Biochemist: The target is maturase K from Rotaria magnacalcarata: MINLCDISHFNLSGDGEQTSSIEHLILDNIRINLYHIYSIAPVLRTLDTIIDPYSVNHIKHNFPPEYLSKLSIKFFGHFNLSTMKQLLREITRLVHLTIVAYDIYNDIIDGFAWERILANIITFKFLFSFHESTWTQEPIELESFRTPFWLENKHWYIKYDRCTVSGFLLLYSIPYFNNTYPWVHIKGPIITKSTGPDIFSLSNINHLNVNYESPINTEILCRFTNLQRLEESLYRKERLFIDSRYCSLY

The starting binder is a nanobody: QWQLVESGGGLVQAGGSLRLSCTASGFTVEPIWNAWYRQTAGNEREWVAFIHRDGIINYAKSVKGRFTISRDNAKNTVYLQMNSLKPEDTAVYYCATMVLDEEIFQFFLYWGQGTPVTVSS

This is the structural model for those sequences.
């Protein structure tokens, strides 16, 4: 497994004829589109990367690595279900999927629609963060995530947090898996709904990254009942030469 | 370092207009969205207006048609034009900015200090 915090180790923007025998890849640079990764790492089995959703929509003839079975993607911006379906159908051996999506819109938040997309997936984890002004209907109901597919066949449970002051909405798999919680700095009441038992939903997180420049809402931190380390990040360009802790989290 | 500074608040008679400004400094990346919130005495802060970096704009029902949000990217400034003001619009108005730190993939919501608006009957 290669964990890249700086891509200078691996020339991902090279001549296009360069390929790698890498089977396990973690990328932190979103400047590389997904088809480029496919072309340079043809024997890849696991991929953890940040994608620009715009870059997914245009190249027709690139094939994913044949044995790619685990995909963890992070992105921000609108990403519709049609694009997601196309992306995932091309990865025919995919069984483990993690999606962290920030600032999303509309139809990606529909449990019925996901059932066809996720039929062959064994492990599905997600975190979707969005604002209620991008969602036309209130309240968000979890009933589309309560079908026999979600609850009886897959045993996938989700939780929905709504901050009534800010209008933020967070929809995520339980138990929680991400090393950030987008709202540690948000004040005001949070309304929560769940499709499964709330036990262990946040208790499996030992480390959480926060922004040092914003006040932390201690009531939110108390929901992480097993939290042992709170890591503060300085948001600056210079982080590249002091960011060894970021690399160690992956 | 990361600062949002509101201005333009004050006292105005019902039916009048005010224009609020929110200027950002210290940001090294483009905000994902900007918003205005308000807080009346004894109540929770409520969302008023929203502008996304891709141009989507939305308003709370109570201000739709009277308030207009806009953004000047060259000045890193977001505006709230408030027309046909009512006494129930009396509040402290806060601007908010959502930023994504791409190195740690964490959202940060930053708040201004607030600017008071009083609408006299």
């Amino acid at each position: 497994m290669i964990n890249l915090c700086d891509i200078s180790h691996f020339n991902l923007s090279g001549d296009g004829e360069q390929t790698s025998s890498i089977e396990h890849l973690i990328l932190d640079n979103i400047r590389i589109n997904l088809y480029h990764i496919y072309s340079i790492a043809p024997v890849l089995r696991t991929l953890d990367t940040i994608i620009d959703p715009y870059s997914v929509n245009h190249i027709k003839h690139n094939f994913p690595p044949e044995y790619l079975s685990k995909l963890s993607i992070k992105f921000f911006g609108h990403f519709n279900l049609s694009t997601m379906k196309q992306l995932l159908r091309e990865i025919t051996r995919l069984v483990h999927l993690t999606i962290v999506a920030y600032d999303i819109y509309n139809d990606i938040i529909d449990g019925f629609a996901w059932e066809r997309i996720l039929a062959n997936i064994i492990t599905f984890k997600f975190l979707f963060s969005f604002h209620e002004s991008t969602w036309t209907q209130e309240p968000i109901e979890l009933e589309s995530f309560r079908t026999p597919f979600w609850l009886e066949n897959k045993h996938w449970y989700i939780k929905y947090d709504r901050c009534t002051v800010s209008g933020f909405l967070l929809l995520y798999s339980i138990p929680y898996f991400n090393n950030t919680y987008p709202w540690v700095h948000i004040k005001g009441p949070i309304i929560t709904k769940s499709t499964g038992p709330d036990i262990f939903s946040l208790s499996n997180i030992n480390h959480l990254n926060v922004n040092y420049e914003s006040p932390i809402n201690t009531e939110i931190l108390c929901r992480f009942t097993n939290l042992q380390r709170l890591e503060e990040s300085l948001y600056r360009k210079e982080r590249l030469f002091i960011d060894s802790r970021y690399c160690s989290l992956y | 370092q990361w600062q949002l500074v509101e201005s333009g608040g004050g006292l105005v008679q019902a039916g009048g207009s005010l224009r609020l400004s929110c200027t950002a400094s210290g940001f090294t990346v483009e905000p994902i969205w900007n918003a205005w919130y308000r807080q009346t005495a004894g109540n929770e802060r409520e969302w008023v207006a929203f502008i996304h970096r891709d141009g989507i704009i939305n308003y709370a029902k109570s201000v739709k048609g009277r308030f207009t949000i806009s953004r000047d990217n060259a000045k890193n400034t977001v505006y709230l034009q408030m027309n046909s003001l009512k006494p129930e619009d009396t509040a402290v108005y806060y601007c908010a900015t959502m930023v994504l730190d791409e190195e740690i993939f964490q959202f940060f919501l930053y708040w201004g200090q607030g600017t008071p608006v009083t609408v006299s009957s």

How does it sit?

Structural biologist: Numbering sequentially along each chain, its CDR3 loop lays Leu100, Phe105 and Phe107 around target Tyr102, while CDR2 and the framework cover target His131 and Ser133. All structures and outcomes here are computed predictions, with no assay behind them.

Biochemist: Would V29A/Q106N/F108R be a gain or a loss for binding?

Structural biologist: Neither, as predicted, so the start remains our working design. Binder position 29 makes no lasting contact either way. The shorter Asn106 loses a hydrogen bond to target Asn209's backbone, while Arg108 replaces phenylalanine against target Asn211.

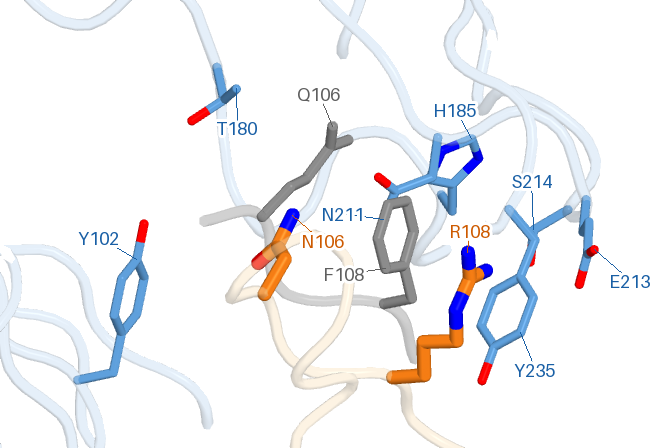
Q106N/F108R near target Tyr102 and Asn211, with old side chains gray, new ones orange and target residues blue. These views use one predicted model apiece and draw its polar contacts as dashes; the text counts only contacts that most of the models share.

Biochemist: Does D101F/E103T/L109F hold on as well as before?

Structural biologist: Just as well, in the prediction. Binder Phe101 meets target Leu234, Thr103 only grazes the surface, and Phe109 adds target Ser166 to leucine's contacts. The extra packing brings no evident benefit and isn't kept.

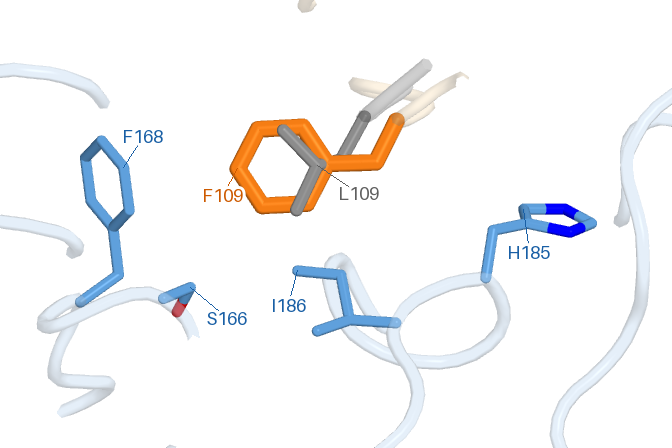
L109F beside target Ser166, Phe168 and Ile186.

Biochemist: In which direction does I104Y push binding?

Structural biologist: Predicted binding stays put. In CDR3, Ile104 merely brushes target Thr180 and Ser233, and tyrosine finds no stable partner, so isoleucine stays.

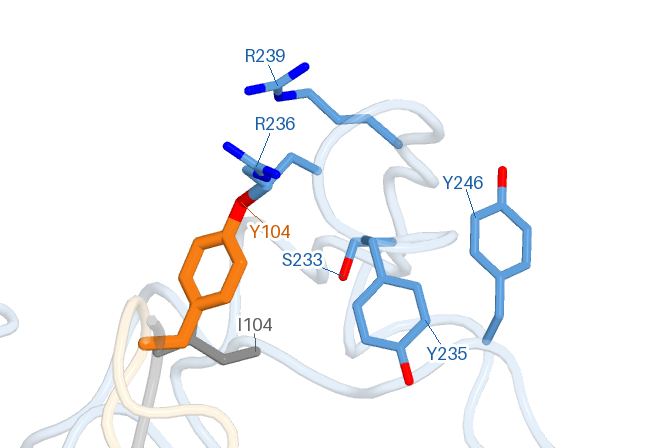
I104Y near target Ser233 and Tyr235.

Biochemist: Is I56V a gain or a loss?

Structural biologist: Neither is predicted. Trimming a methyl group from this CDR2 residue removes its contact with target Tyr105, apparently a minor one. The working design stands.

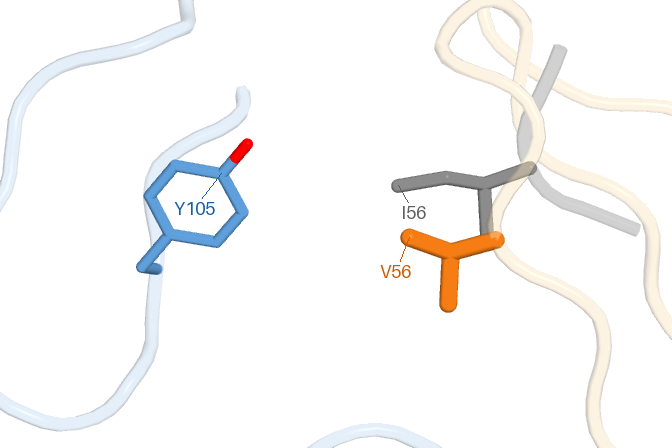
I56V near target Tyr105.

Biochemist: Does E103R still hold on as well?

Structural biologist: Yes, and far better by prediction, so it becomes the working design. Binder Glu103 only skimmed target Lys237, and arginine has no settled partner, so direct contacts don't explain it. The benefit may be indirect: binder Gln106 now hydrogen-bonds to target Tyr181's backbone and rests against target His185.

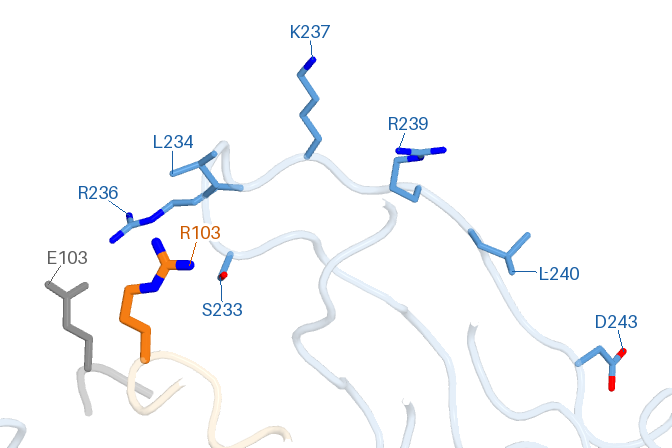
E103R near target Leu234, Lys237 and Asp243.

Biochemist: Which way does F108Y push binding?

Structural biologist: Downward, as modelled, so it is dropped. The new CDR3 hydroxyl group comes with a hydrogen bond to target Asn211, but contact with target Ser214 goes, and binder Glu102 leaves target Phe76. The bond may not repay those losses.

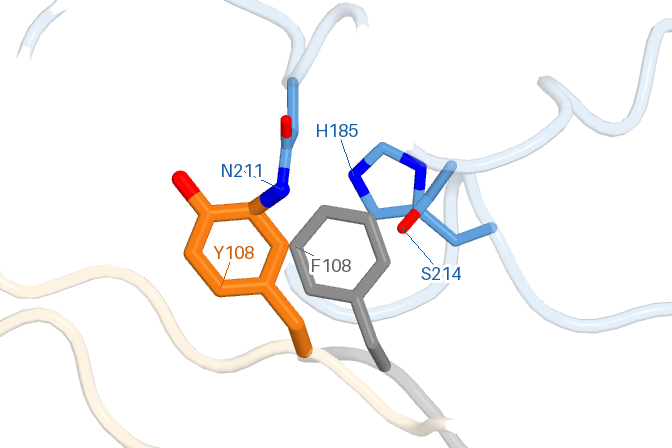
F108Y beside target His185, Asn211 and Ser214.

Biochemist: Would M98L/I104L/Q106G be a gain or a loss?

Structural biologist: A large predicted loss, and the nanobody shifts. Binder Leu98 loses methionine's contacts with target Phe168 and Ile186, and Leu104 moves to target Ser233 and Leu234. Gly106 cannot make glutamine's hydrogen bonds to the target backbone at Tyr181 and Val184. Any of the three could be responsible.

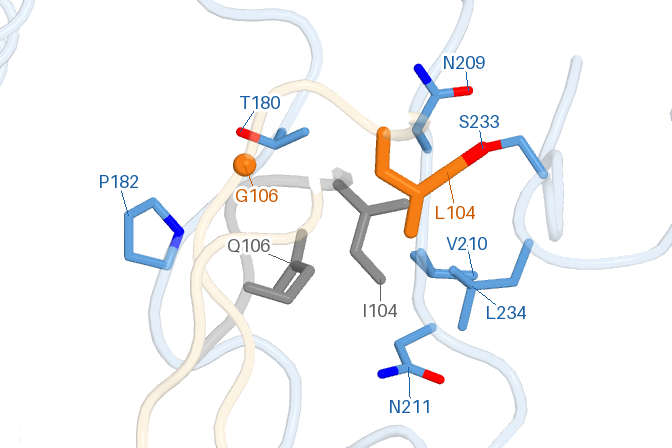
I104L/Q106G near target Pro182, Asn209 and Leu234.

Biochemist: Does F108W hold on as well as the working design?

Structural biologist: No, it is expected to hold less well. The larger ring reaches further, to target Val210 and Tyr235, but the binder shifts and its Gln106 loses target Tyr181 and His185. The bulk may displace neighbouring contacts.

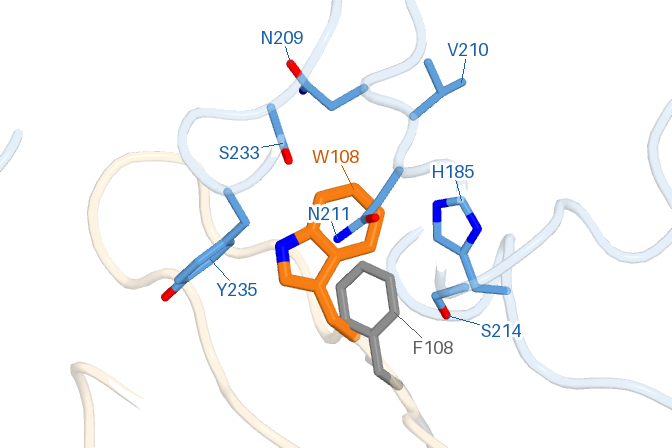
F108W among target His185, Val210 and Tyr235.

Biochemist: Where does I32H push binding?

Structural biologist: Upward, in the prediction, and it is carried forward. In CDR1, Ile32 lay against target Asp103, whereas histidine makes no persistent contact, and binder His52 gains a hydrogen bond to target Ser133. Removing a greasy group from beside a carboxylate may help.

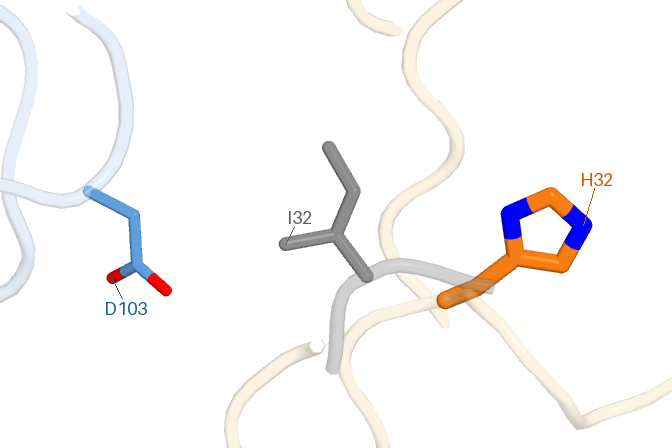
I32H near target Asp103.

Biochemist: Is M98A/F107L/F108Y a gain or a loss?

Structural biologist: A predicted gain, and all three join the working design. Binder Ala98 still touches target Phe168. Leu107 gives up target Tyr102 and Ser129 but reaches Phe168, keeping its backbone bond to target Pro182. Tyr108 hydrogen-bonds to target Asn211, this time retaining Ser214. Since F108Y alone was unfavorable, context seems to matter, but no single substitution can take the credit.

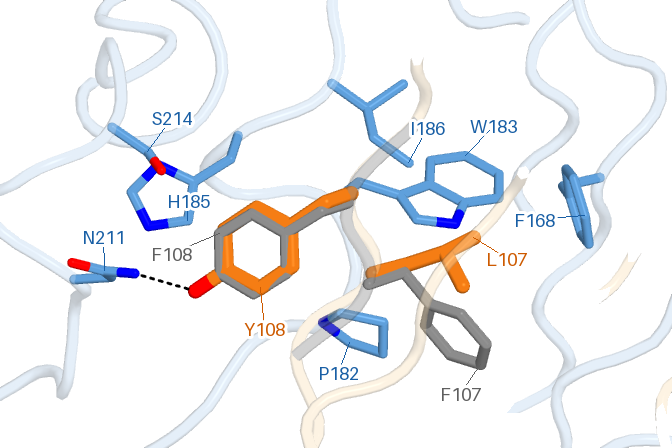
F107L/F108Y against target Phe168, Pro182 and Asn211.

Biochemist: Does W33Y/F50Q/Q106V hold on as well?

Structural biologist: No, its modelled hold is weaker. Binder Tyr33 lacks tryptophan's hydrogen bond to target Asp103, and Gln50 bonds to target His131 but leaves Phe168. Val106 still touches target His185 but cannot replace glutamine's hydrogen bonds there and at Asn209.

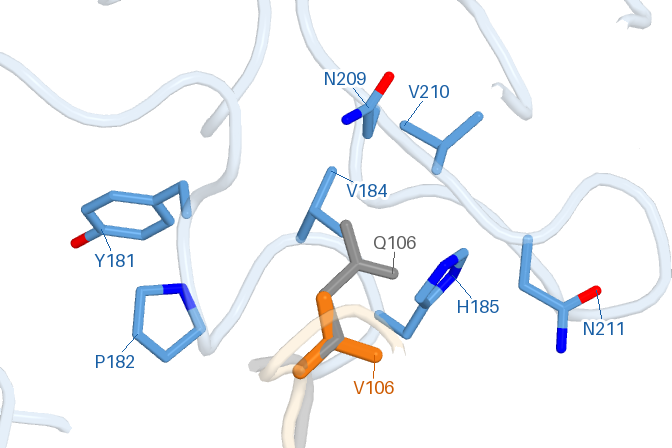
Q106V near target Pro182, His185 and Asn209.

Biochemist: In which direction does the reversal H32I push binding?

Structural biologist: Sharply downward, by prediction. Isoleucine gains contact with target Phe76, yet binder Trp33 loses target Asp103, and binder Trp47 loses its hydrogen bond to target Glu132. Histidine stays, and may work by letting other residues seat properly.

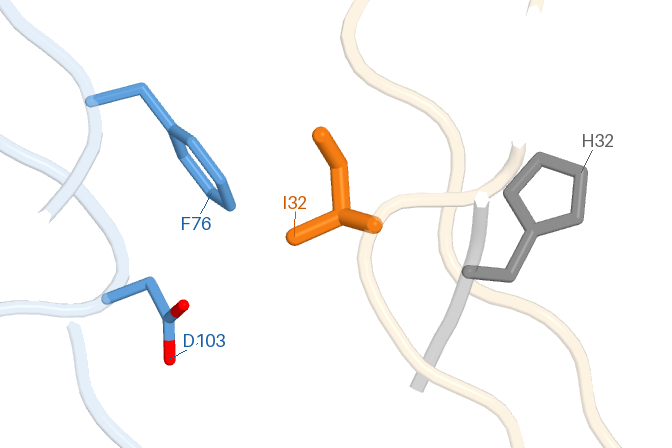
H32I near target Phe76 and Asp103.

Biochemist: Would I56T/N58K/Y108F be a gain or a loss?

Structural biologist: Neither, as computed, so nothing changes. Binder Thr56 leaves target Tyr105, and Lys58 touches target Ser133 as asparagine did. Phe108 keeps the ring's packing without the bond to target Asn211, suggesting that the hydroxyl is dispensable.

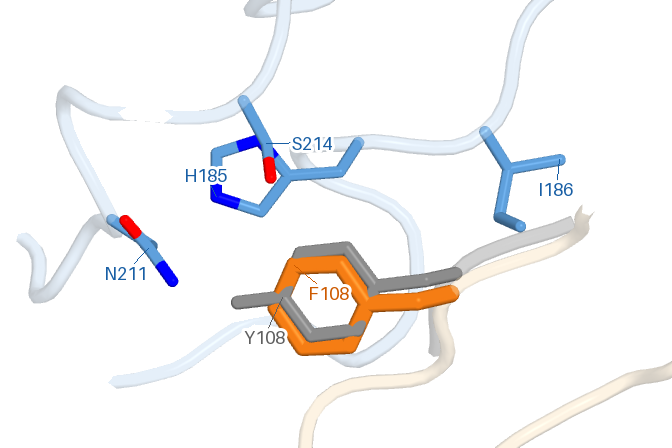
Y108F beside target His185, Asn211 and Ser214.

Biochemist: Does A98I/L100M/L107D keep its hold?

Structural biologist: No, it is predicted to hold far less well. Binder Ile98 and Met100 keep the same partners, but Asp107 loses target Phe168, Ile186 and the backbone bond to Pro182, bonding instead to Trp183's backbone. A charge in that hydrophobic patch is probably costly, though the bulkier Ile98 may contribute.

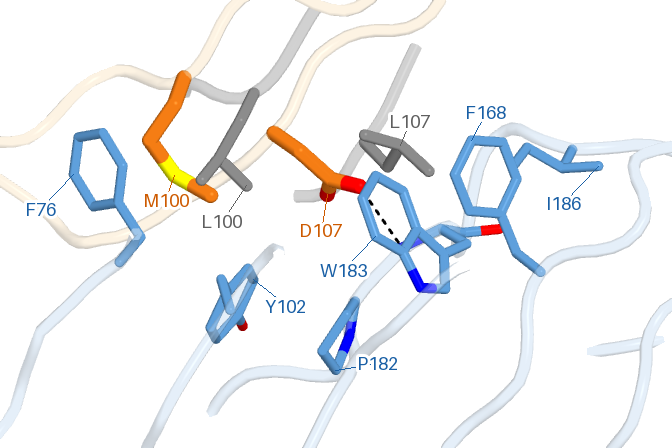
L107D/L100M near target Tyr102, Phe168 and Trp183.

Biochemist: Which way does F50S/R103L/L107T push binding?

Structural biologist: Downward, as modelled. Binder Ser50 trades aromatic packing against target His131 and Phe168 for a hydrogen bond to Ser133. Leu103 touches target Leu234, as arginine does in the working design, while Thr107 loses target Phe168 and Trp183. Small polar groups seem to cover this surface poorly.

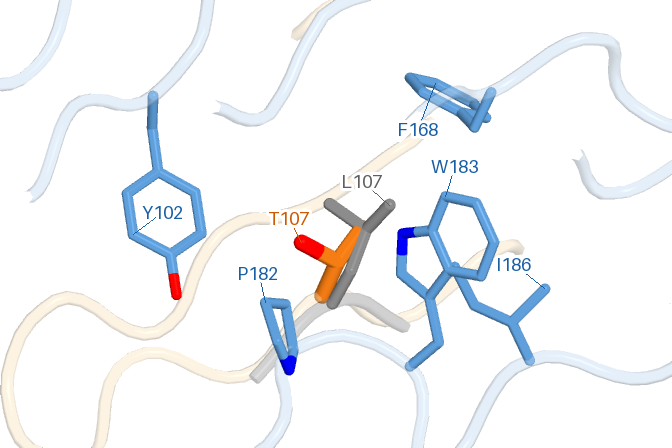
L107T near target Phe168, Trp183 and Ile186.

Biochemist: Is I56T/N58K/A98L a gain or a loss?

Structural biologist: A large computed loss. Binder Leu98 still meets target Phe168, but binder Trp33 and Trp47 lose their hydrogen bonds to target Asp103 and Glu132. The two CDR2 substitutions were tolerated alongside Y108F, so suspicion falls on leucine crowding the space that alanine fits.

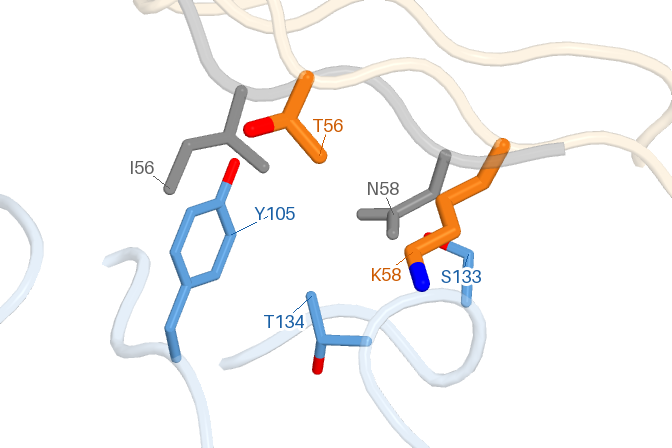
N58K/I56T near target Tyr105 and Ser133.

Biochemist: Does H52Y/L100W/L107I hold on as well?

Structural biologist: No, less well in the prediction. Binder Tyr52 keeps the bond to target Ser133, and Trp100 keeps target Phe76 and Tyr102. However, Ile107 loses target Trp183, and binder Phe50 leaves target Phe168. Larger rings or altered branching could spoil the fit.

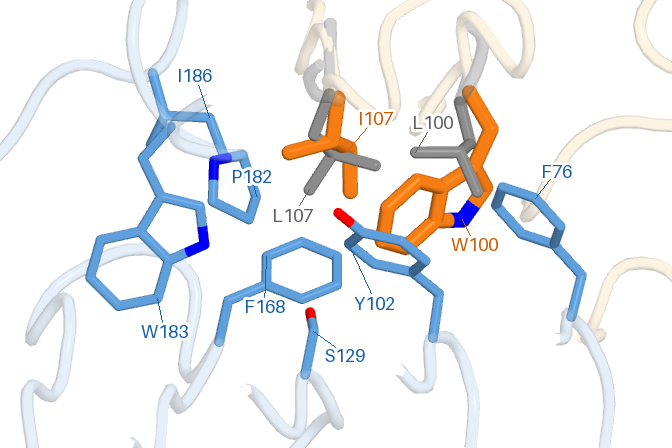
L107I/L100W near target Phe76, Tyr102 and Trp183.

Biochemist: Which variant comes out best overall?

Structural biologist: The one carrying I32H/M98A/E103R/F107L/F108Y, predicted to bind far better than the start: QWQLVESGGGLVQAGGSLRLSCTASGFTVEPHWNAWYRQTAGNEREWVAFIHRDGIINYAKSVKGRFTISRDNAKNTVYLQMNSLKPEDTAVYYCATAVLDERIFQLYLYWGQGTPVTVSS

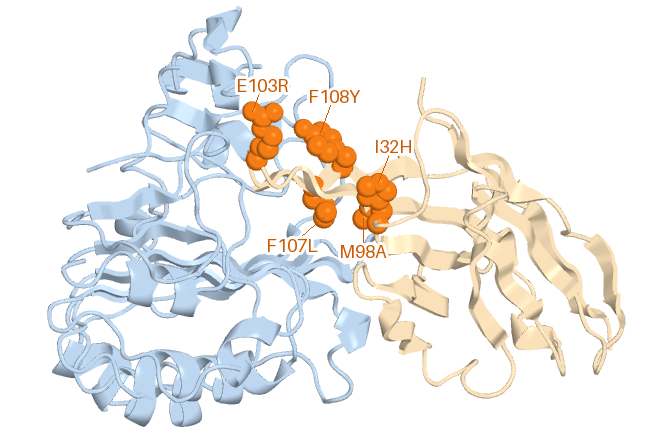
The final complex, with the target pale blue, the binder pale orange and the substituted side chains as orange spheres.

Biochemist: So what does this target want from a binder?

Structural biologist: The predictions favor a hydrophobic CDR3 core: Leu107 against target Phe168, Trp183 and Ile186, with Leu100 and Phe105 over target Phe76 and Tyr102. Beside target His185, they favor a hydrogen-bonding Gln106 and tyrosine or phenylalanine at 108. Binder Trp33, Trp47 and Phe50 supply further aromatic packing, while His32 and Arg103 help despite little direct contact.

They argue against isoleucine at binder position 32 and tryptophan at 108. Less certainly, because those substitutions came in groups, they favor keeping 98 small and avoiding polar or charged side chains at 107.